# An antibody Fv against a family 59 glycosyl hydrolase

The target is a glycosyl hydrolase family 59 protein from an uncultured bacterium, possibly one domain of it.

Target sequence: MNEDFVVEATLECKRDLQGGVFAINLIDQEGRVSVAASTRSCKGEGIFAKGTHRIRFNIGNTLPYGSFHINIAVAEGYDLVLRQENVYNFGIKKDKEYNQVLMHPHIDVSVL

Starting antibody, heavy-chain then light-chain, each numbered sequentially: VH: QVQLVQSGAELKKPGSSVKVSCKASGYSFTNSIMNWVKQAPGQGLEWIGRIDSRNGKTHYNQDFKDKATLTVDKSTNTAYMELSSLRSEDTAVYYCAREFLGFFADWGQGTLVTVSS VL: DIQMTQSPSTLSASVGDRVTITCKASENIYNNLSWYQQKPGKAPKLLIYGASSLNTGVPSRFSGSGSGTDFTLTISSLQPDDFATYYCGQQYSMSKTFGQGTKVEVK

A model of the two together, with the target as the first chain:
């Protein structure tokens, strides 16, 4: 039984973000978006006050085999204030258990 | 508010080229990706390509890789699309569209390019 | 390329009708599907992203559903402003593609 794949992030905001959104994309080696998740799809509009926020995305265990990377974005409303590509790389292999190093990626982000 | 203002209509002869501009305002241009979309008369939407306004990196629809060239000017917040070797089937309205988290959140008003002898 | 097939191509409806438009992807695109509205002579306008999330300022009579390959746009009670052409588009692949469009016209 595979465990759920979870992405955790620590977002440091150096100011209040009005209508703030934190988003991730899990991208395969062909550039396809296997997972798109954001705090915008959560209940209510996010407000990221100045300070540190911990955000957790439970992706589940339905990712196909292959190599992936994670892209992230932070927005105020529809205005991107930060975009970073390829902040984490991982692979999912047949007959290989998710090791503890790859099951819970952690991403640190600061927004000025 | 986000605005994408495109250059005016163009009437061109076969074999010539045209450069369409898309001036952006109301958002962080250099954090964003600009897309271009073709709509031939009475037809649907066809994606041409995208350009990352931060670093100029492009990705093209294979059908347009020898037709369209995308560039940006960060100092004026303007994206450009050049169409080369124009033919009658290049007659269309061309849109720029701002990508937000993968989808096209804002669109320019469109630029009609007409190619006729 | 991922092919997007819309049904129907044209739909005649009256104000107050419930309108349903479908979009089928040639392969699993998860929820990477958006809906756009276009009126004659105007640029497309984003209605729905992520298959079901309503864009800011879009009336609540619009809703989207589906995942994987089968997606639906629903207008619960058609208004005069809703006569337009609707397109689905996928953002799963680097090579973006759109459905052929569904024209909603006055009955």
């Amino acid at each position: 039984m595979n465990e759920d794949f979870v992405v955790e992030a620590t977002l440091e905001c150096k100011r209040d973000l009005q209508g703030g959104v934190f988003a991730i994309n899990l991208i395969d080696q062909e550039g396809r978006v296997s997972v798109a998740a954001s705090t915008r799809s959560c209940k209510g509009e996010g407000i990221f006050a100045k300070g540190t926020h911990r955000i957790r995305f439970n992706i589940g265990n339905t990712l196909p085999y292959g190599s992936f990377h994670i892209n992230i974005a932070v927005a105020e409303g529809y205005d991107l204030v930060l975009r970073q590509e390829n902040v984490y790389n991982f692979g999912i292999k047949k007959d290989k258990e998710y090791n503890q190093v790859l099951m819970h990626p952690h991403i640190d982000v600061s927004v000025l | 508010q986000v605005q994408l203002v495109q250059s005016g209509a163009e009437l061109k002869k076969p074999g010539s080229s045209v450069k369409v501009s898309c001036k952006a305002s109301g958002y962080s241009f250099t954090n964003s990706i600009m897309n271009w979309v073709k709509q031939a008369p009475g037809q649907g939407l066809e994606w041409i390509g995208r350009i990352d306004s931060r670093n100029g990196k492009t990705h093209y629809n294979q059908d347009f890789k020898d037709k369209a060239t995308l560039t940006v000017d960060k100092s004026t917040n303007t994206a450009y699309m050049e169409l080369s070797s124009l033919r009658s089937e290049d007659t269309a309205v061309y849109y720029c569209a701002r990508e937000f988290l993968g989808f096209f959140a804002d669109w320019g008003q469109g630029t009609l390019v007409t190619v006729s002898s | 390329d991922i092919q997007m097939t819309q049904s129907p191509s044209t739909l005649s409806a009256s104000v107050g009708d419930r309108v349903t438009i479908t979009c089928k992807a040639s392969e699993n695109i998860y929820n990477n599907l958006s809906w756009y509205q276009q009126k004659p002579g105007k640029a497309p306008k984003l209605l729905i992203y992520g298959a079901s999330s309503l864009n800011t300022g879009v009336p609540s009579r619009f809703s989207g559903s589906g995942s994987g390959t089968d997606f639906t746009l629903t207008i619960s009670s058609l208004q005069p402003d809703d006569f337009a052409t609707y397109y689905c588009g996928q953002q799963y692949s680097m090579s973006k593609t759109f459905g052929q469009g569904t024209k909603v016209e006055v009955k």

The structures are computer models, and the direction of every change in binding is likewise a computed prediction that no experiment has confirmed.

## Round 1: heavy-chain Y27V and light-chain Y49R

Q: Heavy-chain Y27, in CDR-H1, becomes valine, and light-chain Y49, a framework residue, becomes arginine. What happens to binding?

A: The pair is predicted to weaken binding, so the working design stays as it is. Light-chain Y49 packs on target R40. R49 still packs there but brings a second positive charge close to it, and that repulsion may be part of the cost. Heavy-chain V27 packs on target D79, which Y27 only grazes, yet neighboring S28 loses its side-chain hydrogen bond to D79. The two replacements cannot be separated.

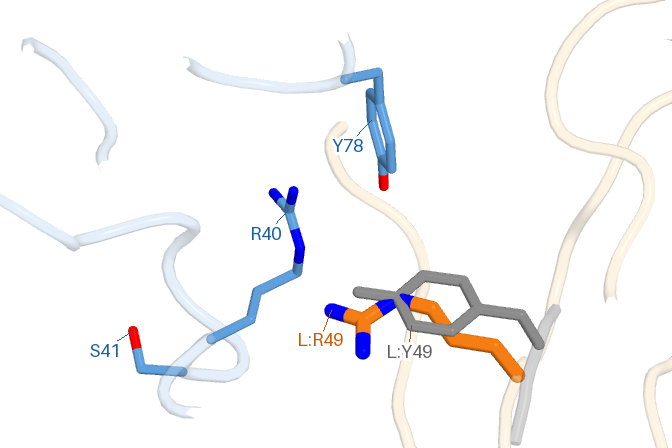
Light-chain Y49R near target R40, S41 and Y78, with the old side chain in gray, the new one in orange and the target's residues in blue. Only one of the repeated predictions is pictured each time, with dashes for its possible hydrogen bonds; the discussion ignores those that don't recur across predictions.

## Round 2: heavy-chain F100Y and light-chain N31S

Q: Heavy-chain F100, in CDR-H3, gains a hydroxyl as tyrosine, while light-chain N31, in CDR-L1, shrinks to serine. Does the pair help?

A: Binding is predicted to strengthen, and both replacements enter the working design. F100 packs on target A75, Y78 and L80. Y100 keeps that packing, adds R40 to it, and forms hydrogen bonds to R40 and to the backbone of G77. A ring that also offers a polar group plausibly suits this mixed surface. Light-chain N31 only brushes target A36, and S31 has no lasting contact, but no round tests either replacement alone.

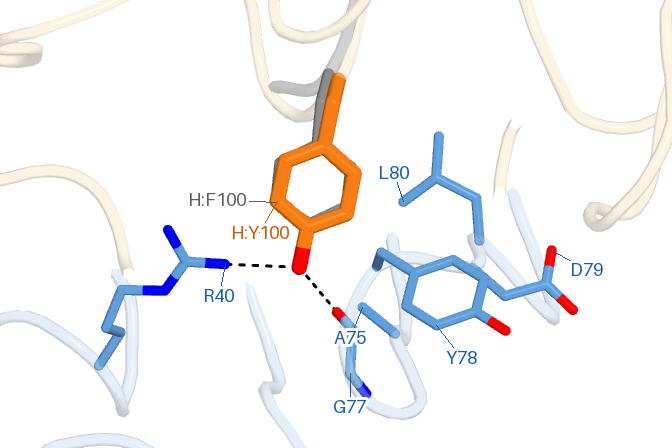
Heavy-chain F100Y with target R40, A75, G77, Y78, D79 and L80.

## Round 3: heavy-chain S32R, R98E and L101F, light-chain Y49K

Q: Four positions change together: S32 in CDR-H1, R98 and L101 in CDR-H3, and framework Y49 on the light-chain. Can the interface absorb it?

A: Far weaker binding is predicted, the model finds no reliable way to place the antibody, and the working design is unchanged. Before the change, the R98 side chain hydrogen-bonds to the backbone of target Y78, L101 packs on A23 and L80, and light-chain Y49 packs on and hydrogen-bonds to R40. S32 merely grazes L80 and R83. Setting a positive lysine near R40 may contribute, but four simultaneous replacements hide the main cause.

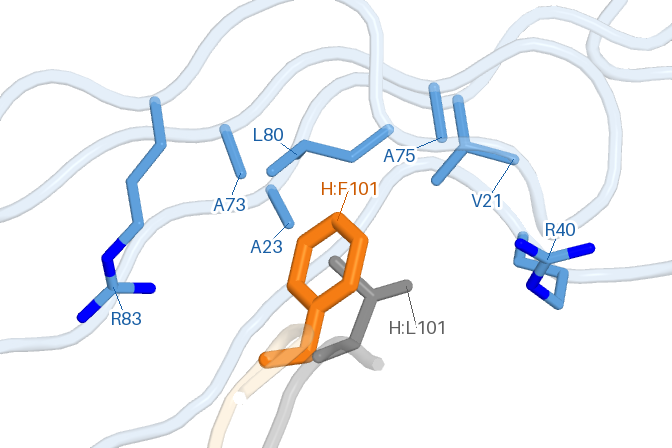
Heavy-chain L101F with target V21, A23, R40, A73, A75, L80 and R83.

## Round 4: heavy-chain N31Q and D52Y

Q: N31 in CDR-H1 lengthens to glutamine, and D52 in CDR-H2 becomes tyrosine. How does the antibody fare?

A: This pair, too, is predicted to weaken binding greatly, with no dependable pose, and it is dropped. D52 makes a salt bridge with target R83, although it also sits near the like-charged E85. Tyrosine has no negative charge to offer R83, a likely part of the loss. N31 packs on L80, its side chain bonds to the backbones of L80 and V81, and its own backbone bonds to R83. What Q31 alone would do is unknown.

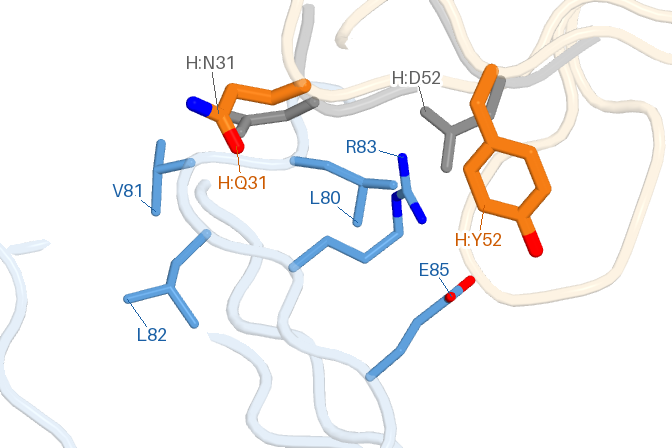
Heavy-chain N31Q and D52Y laid onto the earlier design's pose, with target L80, V81, L82, R83 and E85.

## Round 5: heavy-chain I33L

Q: I33, in CDR-H1, becomes leucine, a side chain of the same size but a different shape. Does it matter?

A: Essentially no change in binding is predicted, and isoleucine stays in the working design. Either residue packs on target R83, so two similar greasy side chains seem interchangeable here.

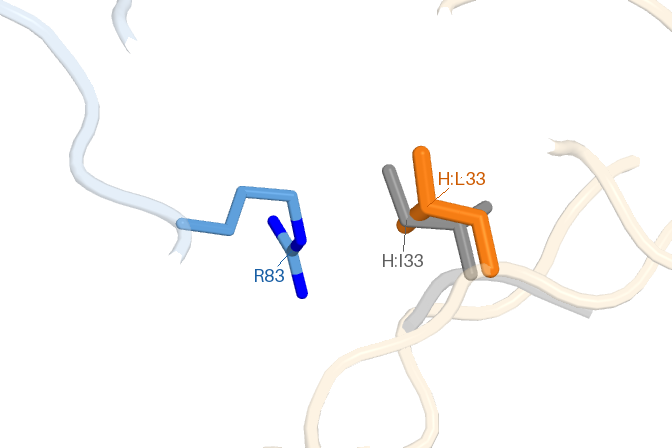
Heavy-chain I33L beside target R83.

## Round 6: heavy-chain T30Y, S32W and R54E, light-chain S93D

Q: Two small CDR-H1 residues become large aromatics, R54 in CDR-H2 reverses its charge, and S93 in CDR-L3 becomes acidic. What follows?

A: A large loss of binding is predicted, again without a trustworthy pose, and none of the four is kept. T30, S32 and light-chain S93 have only glancing contacts, with target R83, with L80 and R83, and with R32 respectively. R54 does more: its side chain hydrogen-bonds to the backbone of R83, despite the like charge nearby. Added bulk in CDR-H1 may cause crowding, but the group cannot be untangled.

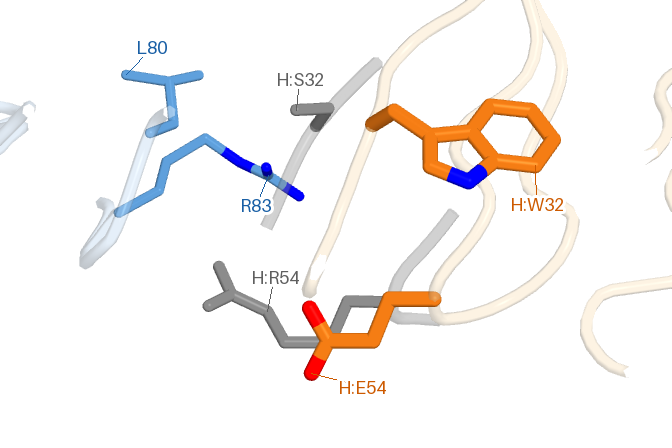
Heavy-chain R54E and S32W with target L80 and R83.

## Round 7: heavy-chain I33D and light-chain Y92F

Q: I33 now becomes aspartate, opposite a target arginine, and light-chain Y92, in CDR-L3, loses its hydroxyl. Is the new charge worth having?

A: Weaker binding is predicted, and the working design holds. D33 does form a salt bridge with target R83, in place of I33's packing. However, heavy-chain N31 loses its side-chain bond to the backbone of V81 and its backbone bond to R83, which may offset the gain. F92 keeps all of Y92's listed contacts: packing on R32 and V33, and a backbone-to-backbone hydrogen bond with V33.

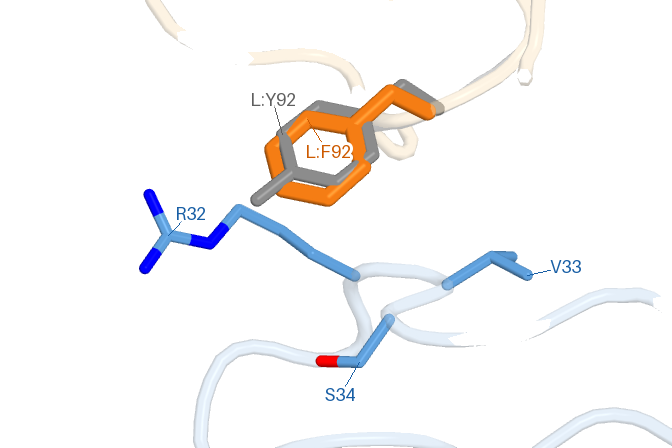
Light-chain Y92F with target R32, V33 and S34.

## Round 8: heavy-chain S32H

Q: S32 is replaced again, this time alone and by histidine. Does a mid-sized polar ring belong here?

A: It is predicted to strengthen binding, so H32 joins the working design. Where S32 only skims target L80 and R83, H32 packs on D79 and L80, and its side chain hydrogen-bonds to the backbone of L80. A ring that can both pack and hydrogen-bond is a reasonable explanation. Light-chain Y30 also comes to pack on S34, while heavy-chain N31 gives up its bond to V81.

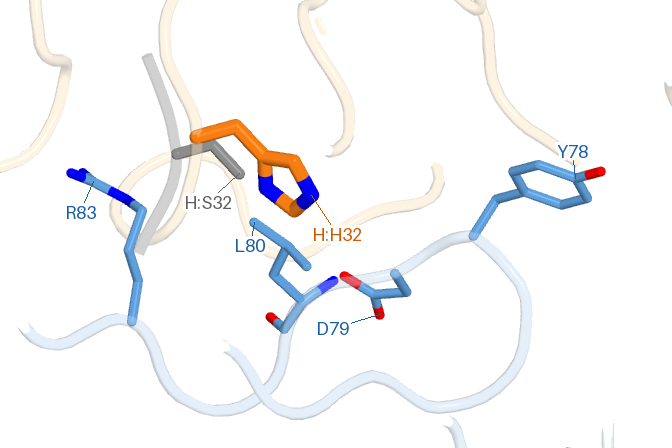
Heavy-chain S32H with target Y78, D79, L80 and R83.

## Round 9: heavy-chain S28T

Q: S28, in CDR-H1, gains a methyl group as threonine. Is there any effect?

A: Binding is predicted to stay about level, and serine remains. Both residues hydrogen-bond to target D79 through backbone and side chain alike, consistent with their shared hydroxyl. Light-chain N55 loses a hydrogen bond to Y78, with no clear penalty.

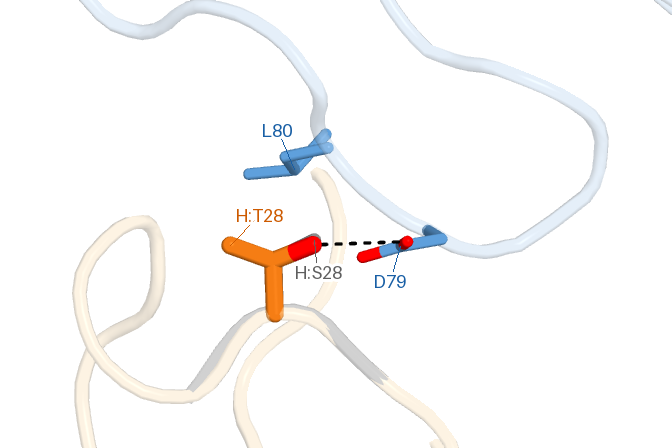
Heavy-chain S28T with target D79 and L80.

## Round 10: heavy-chain G56D and light-chain N32L

Q: G56, in CDR-H2, becomes aspartate, and light-chain N32, in CDR-L1, becomes leucine. Better or worse?

A: The prediction is weaker binding, and neither replacement is adopted. N32 packs on target V33 and its side chain hydrogen-bonds to V33's backbone. L32 keeps the packing, but its nonpolar side chain cannot make that bond, which may contribute. Light-chain Y30 also stops packing on S34. Neither G56 nor D56 holds a steady contact, so the contacts do not reveal what D56 costs.

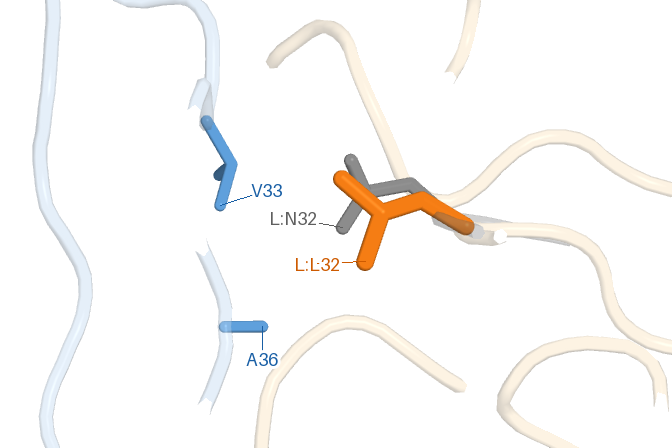
Light-chain N32L with target V33 and A36.

## Round 11: heavy-chain R98H and light-chain S93M

Q: R98, in CDR-H3, becomes histidine, and light-chain S93 becomes methionine. Does one compensate for the other?

A: No: binding is predicted to weaken greatly, and the working design stands. H98 merely grazes target Y78, losing R98's bond to its backbone, perhaps because histidine is shorter. M93 gains packing on R32, but that does not rescue the pair.

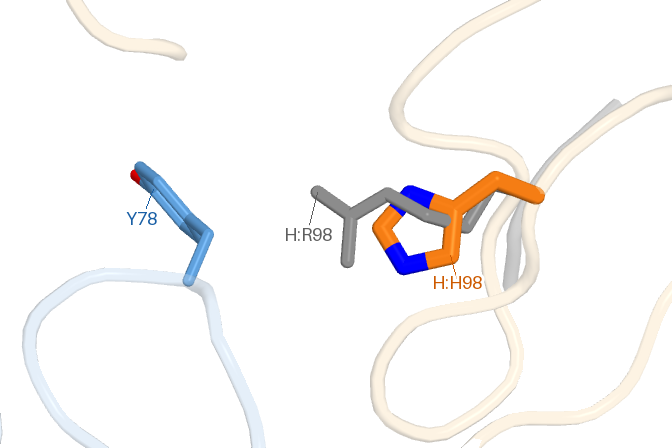
Heavy-chain R98H beside target Y78.

## Round 12: heavy-chain R54W and R98Y

Q: Two arginines, R54 in CDR-H2 and R98 in CDR-H3, give way to aromatics. Can rings stand in for them?

A: Apparently not, since a large weakening is predicted and both arginines stay. W54 only touches target R83 lightly, and Y98 finds no steady partner, so the side-chain bonds to the backbones of R83 and Y78 both vanish. Their loss probably outweighs new contacts elsewhere: Y27 packing on D79, N31 bonding to V81's backbone and A105 packing on Y78.

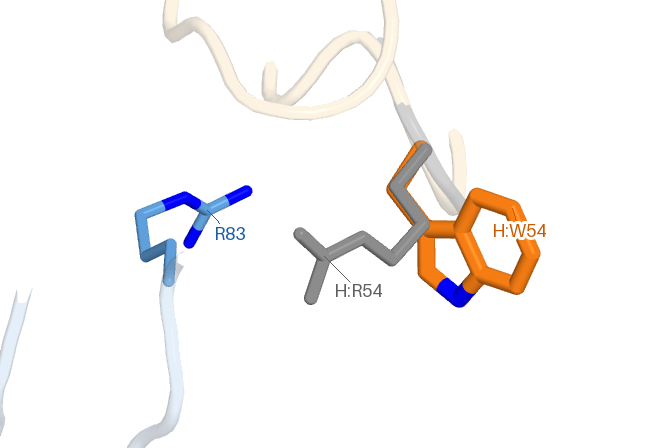
Heavy-chain R54W beside target R83.

## Round 13: light-chain Y30R

Q: Light-chain Y30, in CDR-L1, becomes arginine. Does a long, charged side chain improve this edge?

A: Little or no change is predicted, and tyrosine stays. Y30 packs on target S34. R30 does too, and adds a side-chain hydrogen bond to S34's backbone, though the extra bond brings no clear benefit.

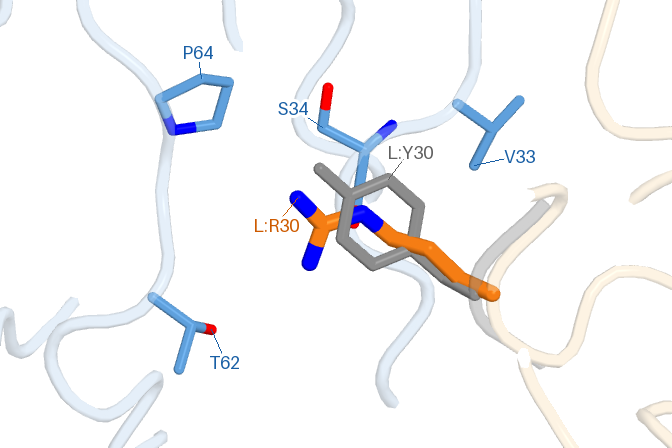
Light-chain Y30R with target V33, S34, T62 and P64.

## Round 14: heavy-chain L101V

Q: L101, in CDR-H3, is trimmed to valine. Is a smaller greasy residue enough?

A: Weaker binding is predicted, and leucine is retained. L101 packs on target A23, whereas the shorter V101 only brushes N25 and L80, so lost reach is a likely reason. Y100 also loses its bond to G77's backbone, and light-chain N55 its bond to Y78. Light-chain Y49 gains packing and a hydrogen bond on Y78, without making up the difference.

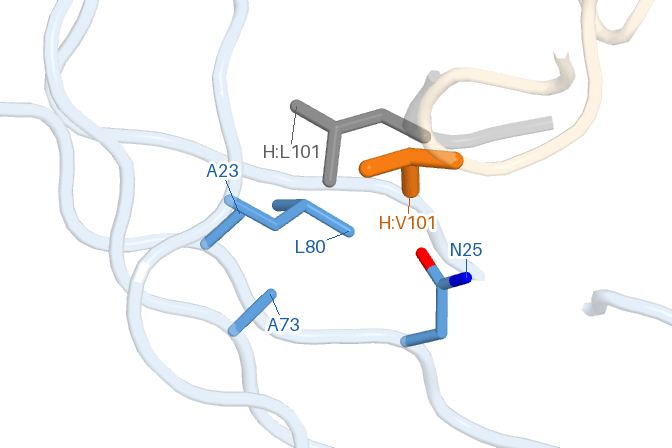
Heavy-chain L101V with target A23, N25, A73 and L80.

## Round 15: heavy-chain S28T and N31L, light-chain Y30R and N32L

Q: Three replacements seen before return, joined by N31L in CDR-H1. What does the combination do?

A: Stronger binding is predicted, and all four enter the working design. L31 packs on target L80, V81 and L82 and keeps its backbone bond to R83, but gives up N31's side-chain bond to L80's backbone. Greasy contact with this strand may repay that loss. T28 keeps both bonds to D79, L32 still packs on V33, and R30 only grazes V33 and S34. Heavy-chain R50 gains a salt bridge with E85, while H32's bond to L80, L101's packing on A23 and light-chain N55's bond to Y78 disappear. N31L is never tried alone, so its share is unproven.

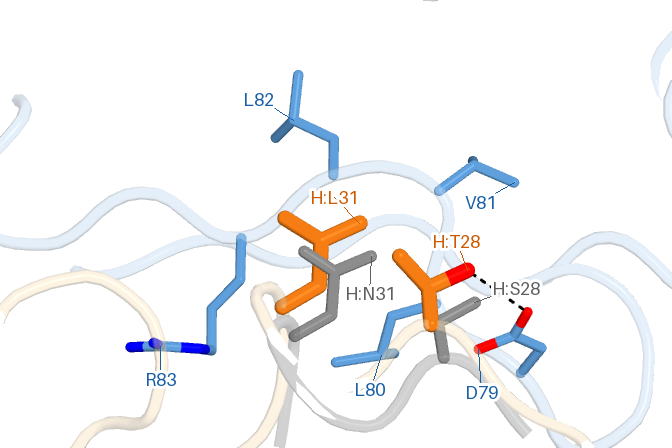
Heavy-chain N31L and S28T with target D79, L80, V81, L82 and R83.

## Round 16: heavy-chain L31F

Q: If a greasy residue sits at position 31, is a larger, aromatic one better?

A: Phenylalanine is predicted to weaken binding, and L31 stays. The listed contacts are identical: packing on target L80, V81 and L82, and a backbone bond to R83. They therefore do not explain the drop, though the bulkier ring may fit less comfortably.

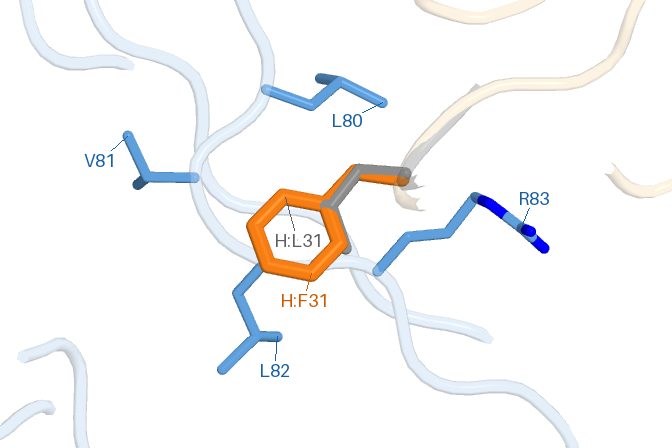
Heavy-chain L31F with target L80, V81, L82 and R83.

## Round 17: heavy-chain T28S, L31F and H32E, light-chain R30S

Q: T28 and light-chain R30 become serine, L31 becomes phenylalanine again, and H32 becomes glutamate. Does the interface hold?

A: Binding is predicted to weaken greatly, no reliable pose emerges, and the working design is kept. H32 packs on target D79 and L80, so E32 would place a negative charge near the negative D79, a plausible source of trouble. L31F is already unfavorable alone, and the shares of the four remain unresolved.

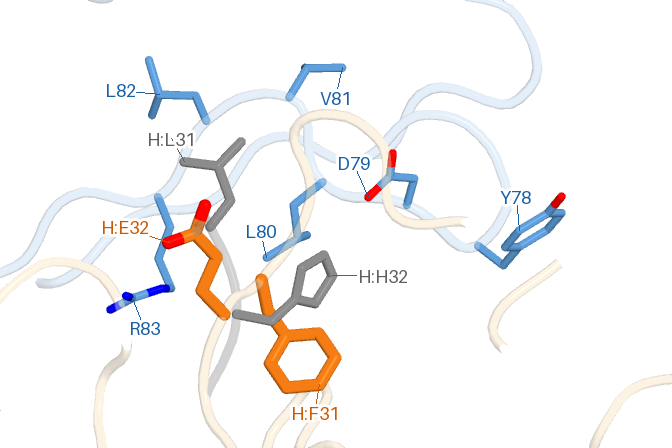
Heavy-chain L31F and H32E laid onto the earlier design's pose, with target Y78, D79, L80, V81, L82 and R83.

## The final design

The best design is the one set in round 15. It carries heavy-chain S28T, N31L, S32H and F100Y, with light-chain Y30R, N31S and N32L, and is predicted to bind far more strongly than the start.

Final antibody, heavy-chain then light-chain: VH: QVQLVQSGAELKKPGSSVKVSCKASGYTFTLHIMNWVKQAPGQGLEWIGRIDSRNGKTHYNQDFKDKATLTVDKSTNTAYMELSSLRSEDTAVYYCAREYLGFFADWGQGTLVTVSS VL: DIQMTQSPSTLSASVGDRVTITCKASENIRSLLSWYQQKPGKAPKLLIYGASSLNTGVPSRFSGSGSGTDFTLTISSLQPDDFATYYCGQQYSMSKTFGQGTKVEVK

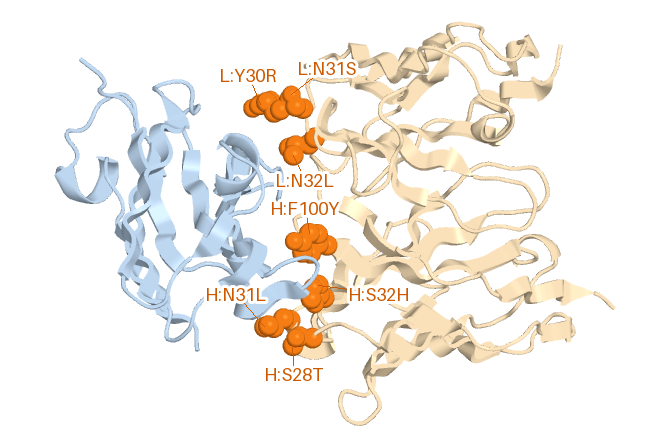
The whole final complex, with the target in pale blue, the binder in pale orange and the side chains that differ from the start as orange spheres.

## What does this target want from a binder?

The predictions favor a heavy-chain that follows the target's D79 to R83 stretch. Position 28 wants a small hydroxyl residue, serine or threonine, for D79. Position 31 appears to suit leucine, with phenylalanine less favorable, and position 32 suits histidine. Position 33 accepts isoleucine or leucine, while aspartate comes out worse in a pair.

Charge needs a specific partner. D52 pairs with target R83, and R54 and R98 reach the backbones of R83 and Y78. Every replacement tried at these three positions accompanies a large predicted loss, but always alongside other changes, so keeping them is prudent rather than proven.

In CDR-H3, tyrosine at 100 combines packing with hydrogen bonds, and leucine at 101 is favored over valine, even though its packing on A23 is absent from the final model.

On the light-chain, an aromatic Y49 against target R40 looks safer than lysine or arginine, though both were tested only in company. Y92 packs on R32 and V33, and E27 pairs with R32. Position 30 tolerates tyrosine or arginine. Leucine at 32 works in the final combination, but its own effect is unsettled.

What to avoid, then, is positive charge beside R40, loss of the arginine and aspartate anchors, and the assumption that a new contact always pays for the ones it displaces.